Edits to a minibinder against UPF0102 protein BLM37_03420

The target is UPF0102 protein BLM37_03420 from unclassified Candidatus Gracilibacteria, or possibly one domain of it.

Target sequence: MANISKNIGDVGEDIAARFLESKGYEILEKNFRVRGGEIDLIAKKEEKYFFVEVKFRKNSDFSHPLELFDFRKAKPFMRTFFEYISEKNIDEDDCQIDLIGILPTESGYRIFHKKSVEIDFENLHL

Starting binder: MTEVERRFEAKMKRLADDAKAQGFSADEIRERYLEILAEFAERLRPGPGEDLVFVLVVNNRYVPINIGDPNMPESFVRQLAAALAQ

Backbone model:
Amino acid sequence: MANISKNIGDVGEDIAARFLESKGYEILEKNFRVRGGEIDLIAKKEEKYFFVEVKFRKNSDFSHPLELFDFRKAKPFMRTFFEYISEKNIDEDDCQIDLIGILPTESGYRIFHKKSVEIDFENLHL
Amino acid sequence: MTEVERRFEAKMKRLADDAKAQGFSADEIRERYLEILAEFAERLRPGPGEDLVFVLVVNNRYVPINIGDPNMPESFVRQLAAALAQ
């Protein structure tokens, strides 16, 4: 029985990055920060940019996209997102927001990749 | 984690352990995986816009099992074999 000796919170973003790379994504940024916000991973695949929140999850029930996204982080996340695409001259229509949940198990990890999360800006009062 | 998902992961871990202990060929790993998948079939299908991945830790390496990946079982077979070769 092989166990990873590191805390899952310490390796969660590395696991998510390796998972995305195995699926053909190019990782552009890890822990990208601006004043007042951060995004865990920014990746590119073909002509599209992916802005990814990585979460350690205790429960694997993903019945609603917003339940996967921490509302306390939504405003800082979106602020960082808009600053990044403005700085790089990236069209918002070429962007996608994803969530990756990671759950430790006895044998390893379980990963949920929820693609194309919709965030209701009007209810976030940005 | 659902009981179905827990049982699936346990069978995959057993496959990996048996492969290590008995020196399974790639073809044997593939066949055993497909038998397990047939048992769990529709009960493990990810929803629209989702990927469901189990990651085994084998010889301190990550071996992913991506349920929705059309390249399964070949991606799993290759990665498990590589992990066991260490």
């Amino acid at each position: 029985m092989a166990n990873i000796s590191k805390n899952i919170g310490d390796v969660g973003e590395d696991i998510a990055a390796r998972f995305l790379e195995s699926k053909g994504y190019e990782i552009l940024e890890k822990n990208f920060r601006v004043r007042g916000g951060e995004i865990d991973l920014i990746a590119k695949k073909e002509e599209k940019y992916f802005f990814v929140e990585v979460k350690f999850r205790k429960n694997s029930d993903f019945s609603h996209p917003l339940e996967l996204f921490d509302f306390r982080k939504a405003k800082p996340f979106m602020r960082t997102f808009f600053e990044y695409i403005s700085e790089k001259n990236i069209d918002e229509d070429d962007c996608q927001i994803d969530l990756i949940g990671i759950l430790p198990t006895e044998s390893g990890y379980r990963i949920f990749h929820k693609k194309s999360v919709e965030i209701d800006f009007e209810n976030l009062h940005l | 984690m659902t009981e179905v998902e827990r049982r699936f992961e346990a069978k995959m871990k057993r496959l990996a352990d048996d492969a290590k202990a008995q020196g399974f060929s790639a073809d044997e790993i593939r066949e055993r995986y497909l038998e397990i998948l047939a048992e769990f079939a529709e009960r493990l299908r990810p929803g629209p816009g989702e990927d469901l991945v189990f990651v085994l830790v084998v010889n301190n390496r990550y071996v992913p099992i991506n349920i929705g990946d059309p390249n399964m079982p070949e991606s799993f077979v290759r990665q498990l074999a590589a992990a066991l070769a260490q």

All structures and binding changes here are computational predictions, not experimental observations.

The first mutant is E50R/V55T, in a loop and the first strand of the binder. Neither old residue has assignable contacts, because the starting design has no reliable placement on the target. The pair is predicted to be deleterious. The mutant cannot be placed either, so contacts offer no explanation.

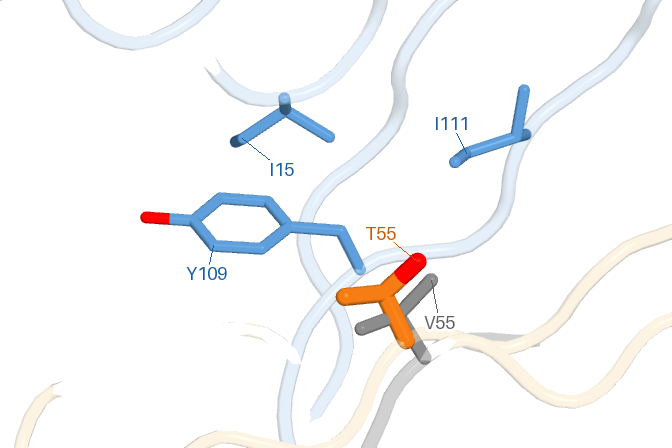
V55T near target Ile15, Tyr109 and Ile111, with the old side chain in gray, the new one in orange and target residues in blue. Throughout, dashed lines are the polar contacts of just the one model drawn; only those that persist from model to model count as bonds in the text.

V53I/P64F changes one residue in each strand of the same unplaced design. It is predicted to be strongly beneficial and becomes the parent. Binder Ile53 lies against target Phe19 and Ile111 and pairs with the Ile111 backbone, while binder Phe64 meets target Arg18, Phe19, Ser22 and Ile111. The two probably cover a hydrophobic patch between the target's helix and strand, and removing proline may also regularize the binder strand. Their contributions cannot be separated.

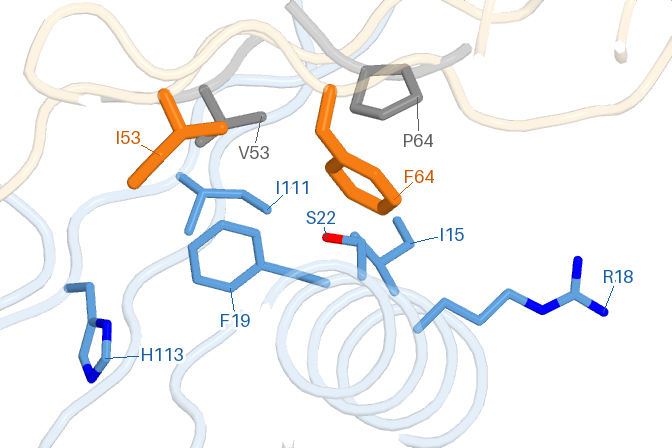
V53I/P64F with target Arg18, Phe19, Ser22 and Ile111.

V55T/V57A alters two first-strand valines. Val55 hydrogen-bonds to the backbone of target Tyr109 and contacts Tyr109 and Ile111, while Val57 grazes target Ser107 through Tyr109. The mutant is predicted to be deleterious. Thr55 keeps the same contacts, and Ala57 brushes only Ser107. A hydroxyl in nonpolar surroundings or weaker strand propensity could be responsible.

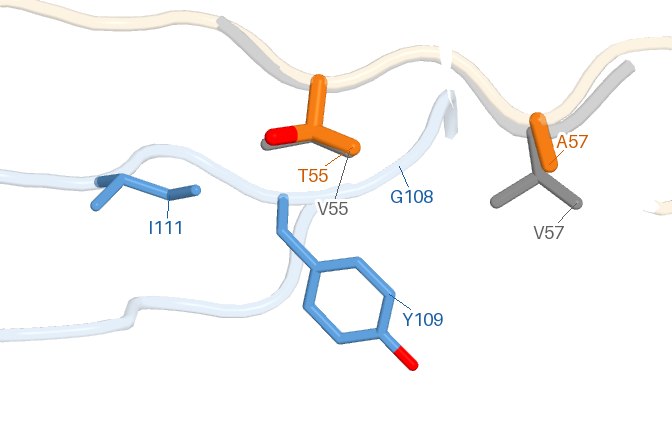
V55T/V57A beside target Gly108, Tyr109 and Ile111.

E9L replaces a first-helix glutamate that hydrogen-bonds to target Thr105 and rests against Thr105 and Ser107. The predicted effect is neutral, and the parent stays. Leucine touches both residues and target Gly108, perhaps offsetting the missing hydrogen bond. Among other shifts, binder Tyr62 trades its contact with target Tyr109 for a hydrogen bond to Asp14.

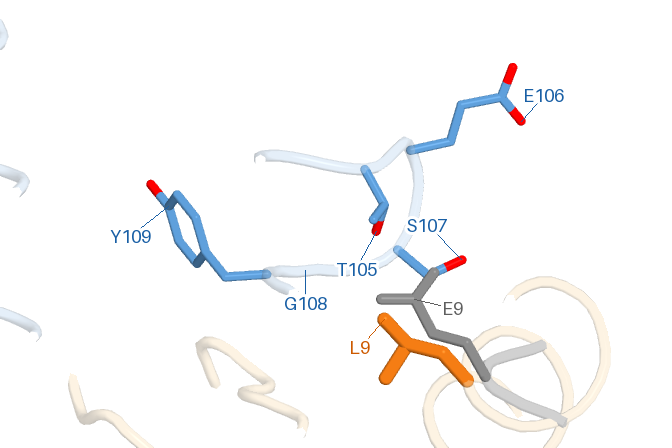
E9L with target Thr105, Ser107 and Gly108.

E50L edits a loop residue that leans on target Lys114. This is also predicted to be neutral and is not kept. Leucine adds contact with target Phe112, so extra nonpolar surface here seems to bring little.

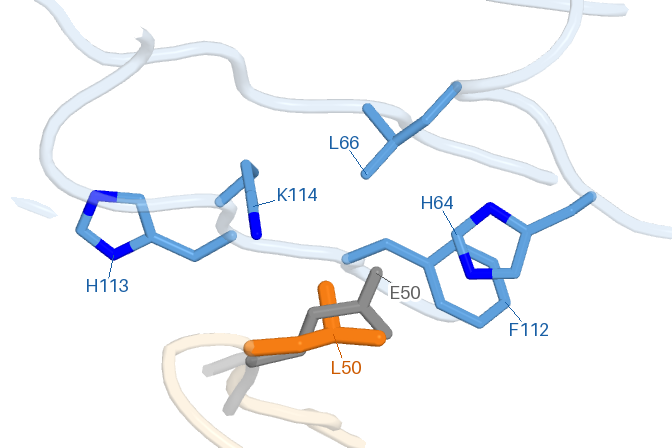
E50L near target Phe112, His113 and Lys114.

I53R/F64V changes both binder residues that share target Phe19 and Ile111. It is predicted to be strongly deleterious, and the binder no longer docks reliably. Arginine probably brings charge into the hydrophobic patch while valine covers less of it, though neither edit is tested alone.

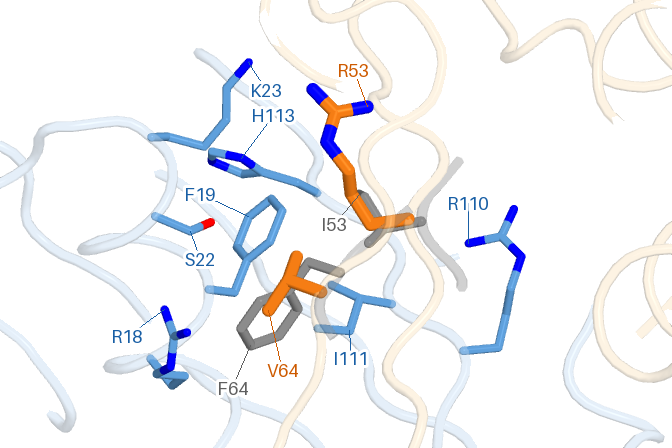
I53R/F64V with target Arg18, Phe19, Ser22 and Ile111.

In D51E/V55F, the original loop aspartate has a backbone hydrogen bond with target His113 and a salt bridge to Lys115, and the valine sits on target Tyr109 and Ile111. The prediction is strongly deleterious, with no dependable binding geometry. A ring at position 55 may be too bulky for the paired strands, although the longer acid could contribute.

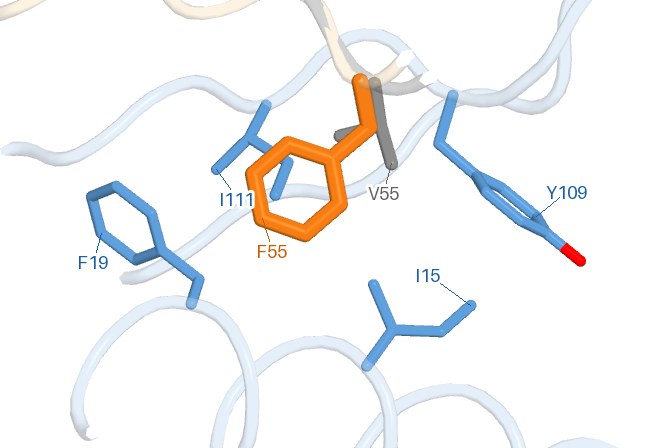
V55F among target Ile15, Phe19, Tyr109 and Ile111.

D51I/Y62R replaces the same aspartate and a second-strand tyrosine that lies across target Ile15, Arg18 and Tyr109. This pair is predicted to be strongly deleterious, leaving the placement uncertain. Losing a salt bridge and an aromatic contact together is a plausible cause.

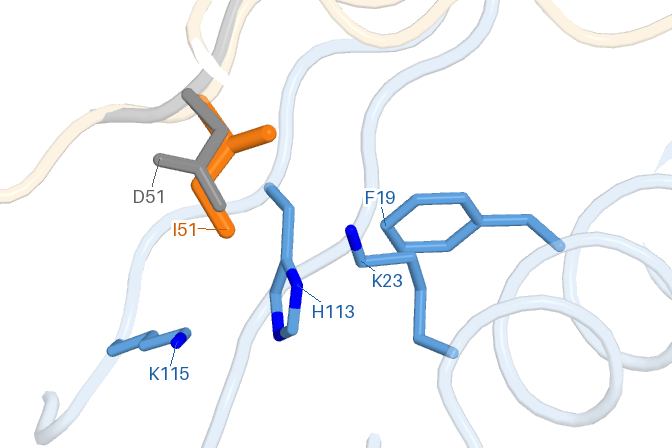
D51I near target His113 and Lys115.

K13E/F64Y alters a helix lysine touching target Ser107 and the phenylalanine on the Phe19 patch. The mutant is predicted to be strongly deleterious and has no trustworthy docked structure. The patch may not accommodate a hydroxyl, but the charge reversal could also matter.

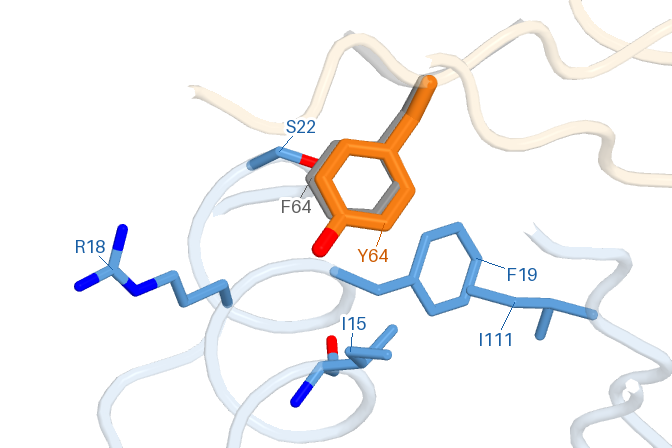
F64Y laid onto the parent's pose, with target Arg18, Phe19, Ser22 and Ile111.

Y62M changes only the tyrosine spanning target Ile15, Arg18 and Tyr109. It is predicted to be deleterious. Methionine retains the first two contacts but misses Tyr109, suggesting that a broad ring fits this surface better than a flexible chain.

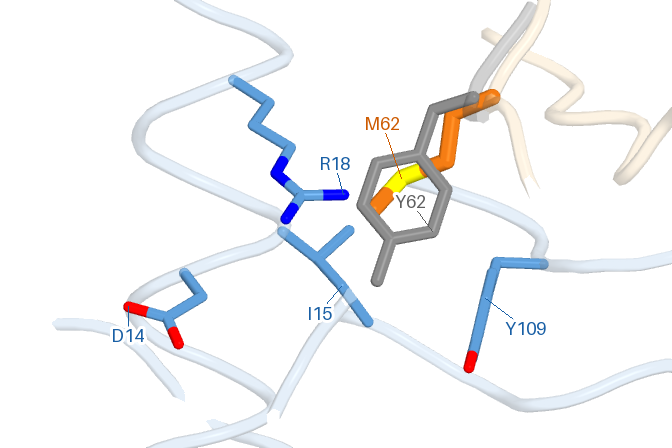
Y62M with target Ile15, Arg18 and Tyr109.

F54W/V55A edits neighbors in the first strand, where Phe54 contacts target Arg110 and Val55 contacts target Tyr109 and Ile111. Predicted to be beneficial, it becomes the parent. Trp54 stays on Arg110, and Ala55 keeps the backbone bond to Tyr109 with less side-chain packing. Binder Glu9 gains a hydrogen bond to the target Ser107 backbone, while binder Asp51 loses its backbone pairing and salt bridge. The larger ring may cover the arginine better, or alanine may let the strands settle together.

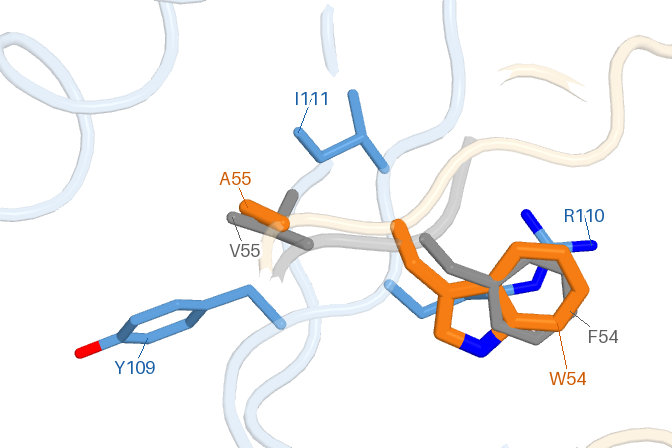
F54W/V55A along target Tyr109, Arg110 and Ile111.

F64Q puts an amide in place of the ring contacting target Arg18, Phe19, Ser22 and Ile111. The edit is predicted to be strongly deleterious. Glutamine touches Phe19 and hydrogen-bonds to Ser22 but loses the other two, and the return of binder Asp51's earlier bonds does not compensate. Nonpolar coverage at position 64 thus appears central.

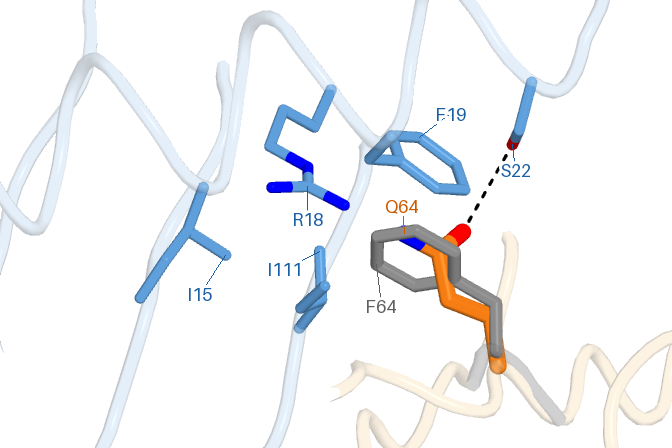
F64Q with target Arg18, Phe19, Ser22 and Ile111.

E9K/L56G changes the glutamate that hydrogen-bonds to target Thr105 and the backbone of Ser107 and Gly108, plus a strand leucine that only skims Ser107. The predicted result is strongly deleterious, with no well-defined complex. Lysine cannot accept hydrogen bonds as glutamate does, and glycine may destabilize the binder's own strand.

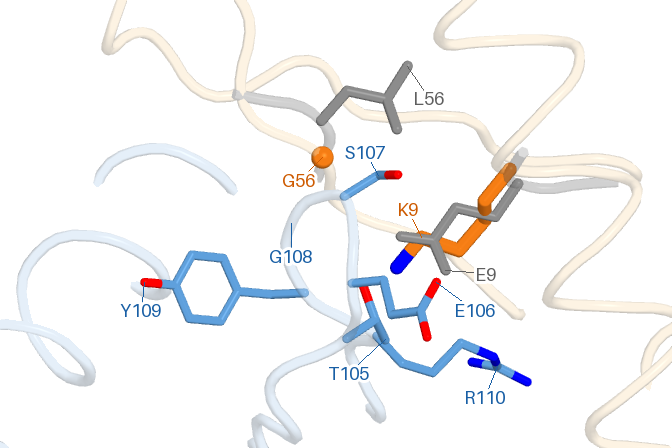
E9K/L56G laid onto the parent's pose, beside target Thr105 through Arg110.

M1I replaces the binder's first residue, which rests on target Thr105 and Arg110. It is predicted to be neutral and is not carried forward. Isoleucine keeps Arg110 and swaps Thr105 for target Leu103, while hydrogen bonds to target Ser107 are lost elsewhere. These shifts seem to have little net effect.

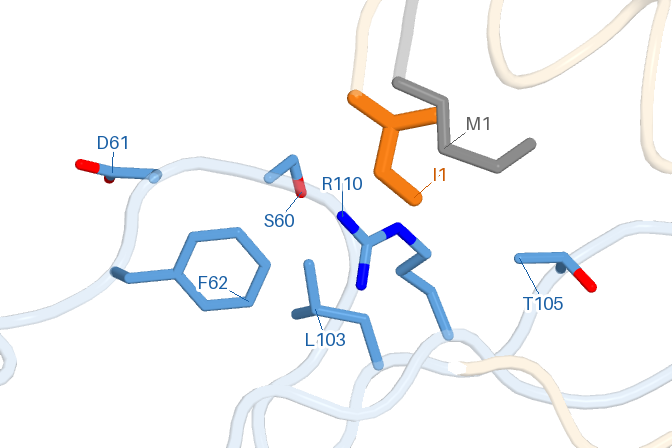
M1I near target Leu103, Thr105 and Arg110.

Y62R, now alone, revisits the tyrosine on target Ile15, Arg18 and Tyr109. The prediction is deleterious. Arginine keeps Ile15 and forms a salt bridge with target Asp14, which apparently cannot replace the ring's wider packing.

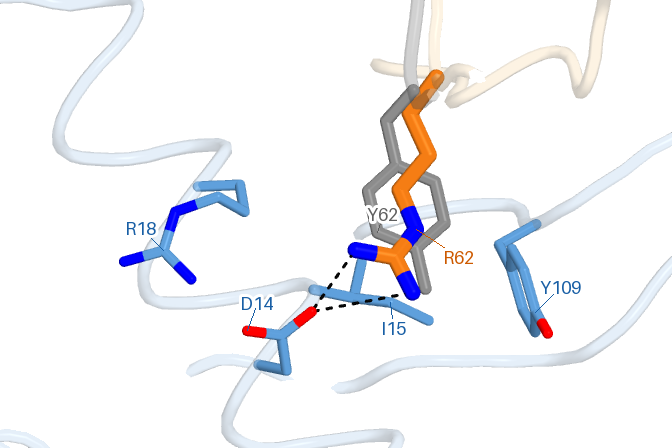
Y62R with target Asp14, Ile15, Arg18 and Tyr109.

E9D/W54Y shortens the acid bonded to the target's Thr105 loop and changes the ring on target Arg110. Together they are predicted to be deleterious. Asp9 still hydrogen-bonds to the loop but sits close to target Glu106, and Tyr54 remains on Arg110. Charge repulsion or the smaller ring could explain the loss.

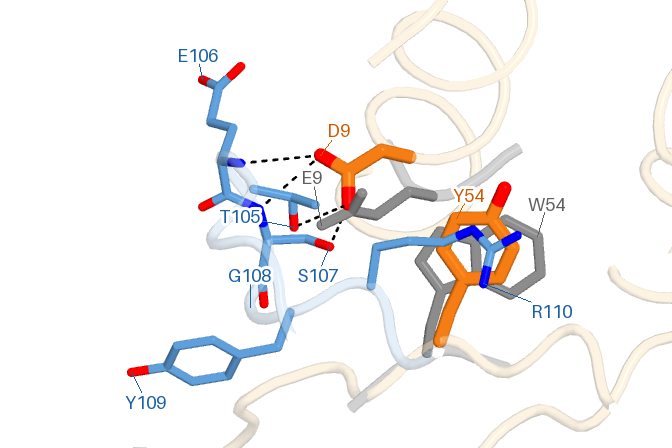
E9D/W54Y with target Thr105, Glu106, Ser107 and Arg110.

N66D edits a second-strand asparagine in marginal contact with target Lys23. It is predicted to be beneficial and becomes the parent. Asp66 lies against Lys23 and forms a salt bridge with it, as binder Asp69 now does too. Since the side chain hardly changes size, charge complementarity is the likely reason.

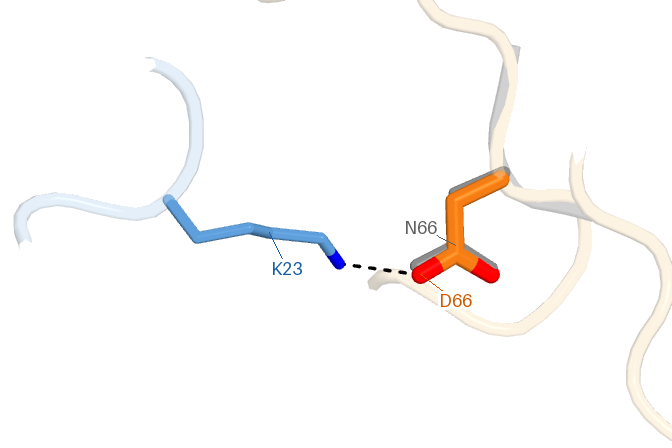
N66D beside target Lys23.

F64W enlarges the ring on target Arg18, Phe19, Ser22 and Ile111. This is predicted to be deleterious. Tryptophan touches the same residues, so local contacts do not explain the result. Binder Glu9 loses its bonds to the target loop's backbone, hinting that the added bulk shifts the binder.

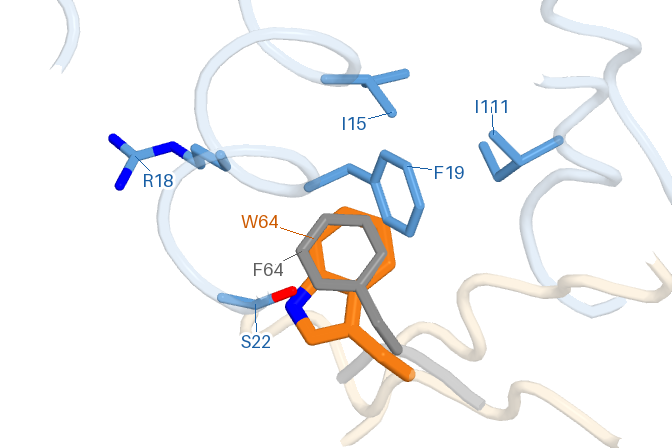
F64W with target Arg18, Phe19, Ser22 and Ile111.

I53T/D66L replaces the isoleucine on target Phe19 and Ile111 and the aspartate paired with target Lys23. The mutant is predicted to be deleterious. Thr53 preserves the contacts and Leu66 touches Phe19 and Lys23, but the salt bridges from binder positions 66 and 69 disappear. That loss, greater polarity at position 53, or both may be responsible.

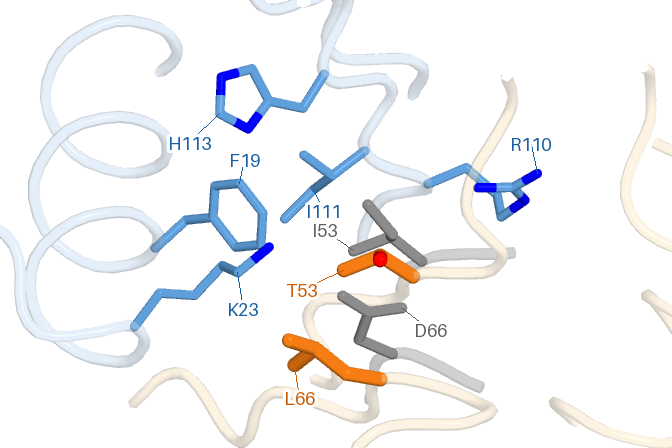
I53T/D66L with target Phe19, Lys23 and Ile111.

The best design overall is V53I/F54W/V55A/P64F/N66D. It is predicted to bind far better than the start, with a confidently modelled interface.

Final binder: MTEVERRFEAKMKRLADDAKAQGFSADEIRERYLEILAEFAERLRPGPGEDLIWALVVNNRYVFIDIGDPNMPESFVRQLAAALAQ

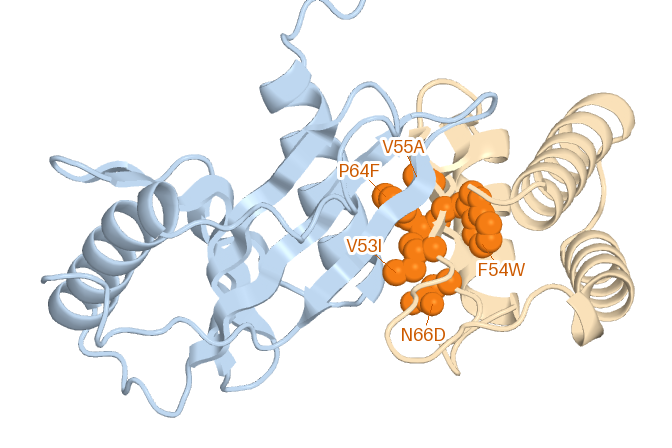
The final complex, with the target in pale blue, the binder in pale orange and side chains that differ from the start as orange spheres.

The predictions favor a binder whose residues 53, 55 and 57 pair backbone to backbone with target Ile111, Tyr109 and Ser107, and whose nonpolar side chains cover target Phe19 and Ile111. Isoleucine at 53 and phenylalanine at 64 provide that cover. Position 64 looks selective, since tryptophan fares worse and glutamine much worse. Along the target helix, the predictions prefer tyrosine at 62 over methionine or arginine, and an aspartate at 66 facing target Lys23.

Tryptophan at 54, against target Arg110, and a small residue at 55 are favored as a pair. Binder Glu9 hydrogen-bonds to the target's Thr105 loop, though leucine does about as well, and positions 1 and 50 each tolerate the nonpolar replacement tried. On the weaker evidence of combined edits, the predictions argue against polar or charged residues at 53, a bulky ring at 55 and glycine at 56.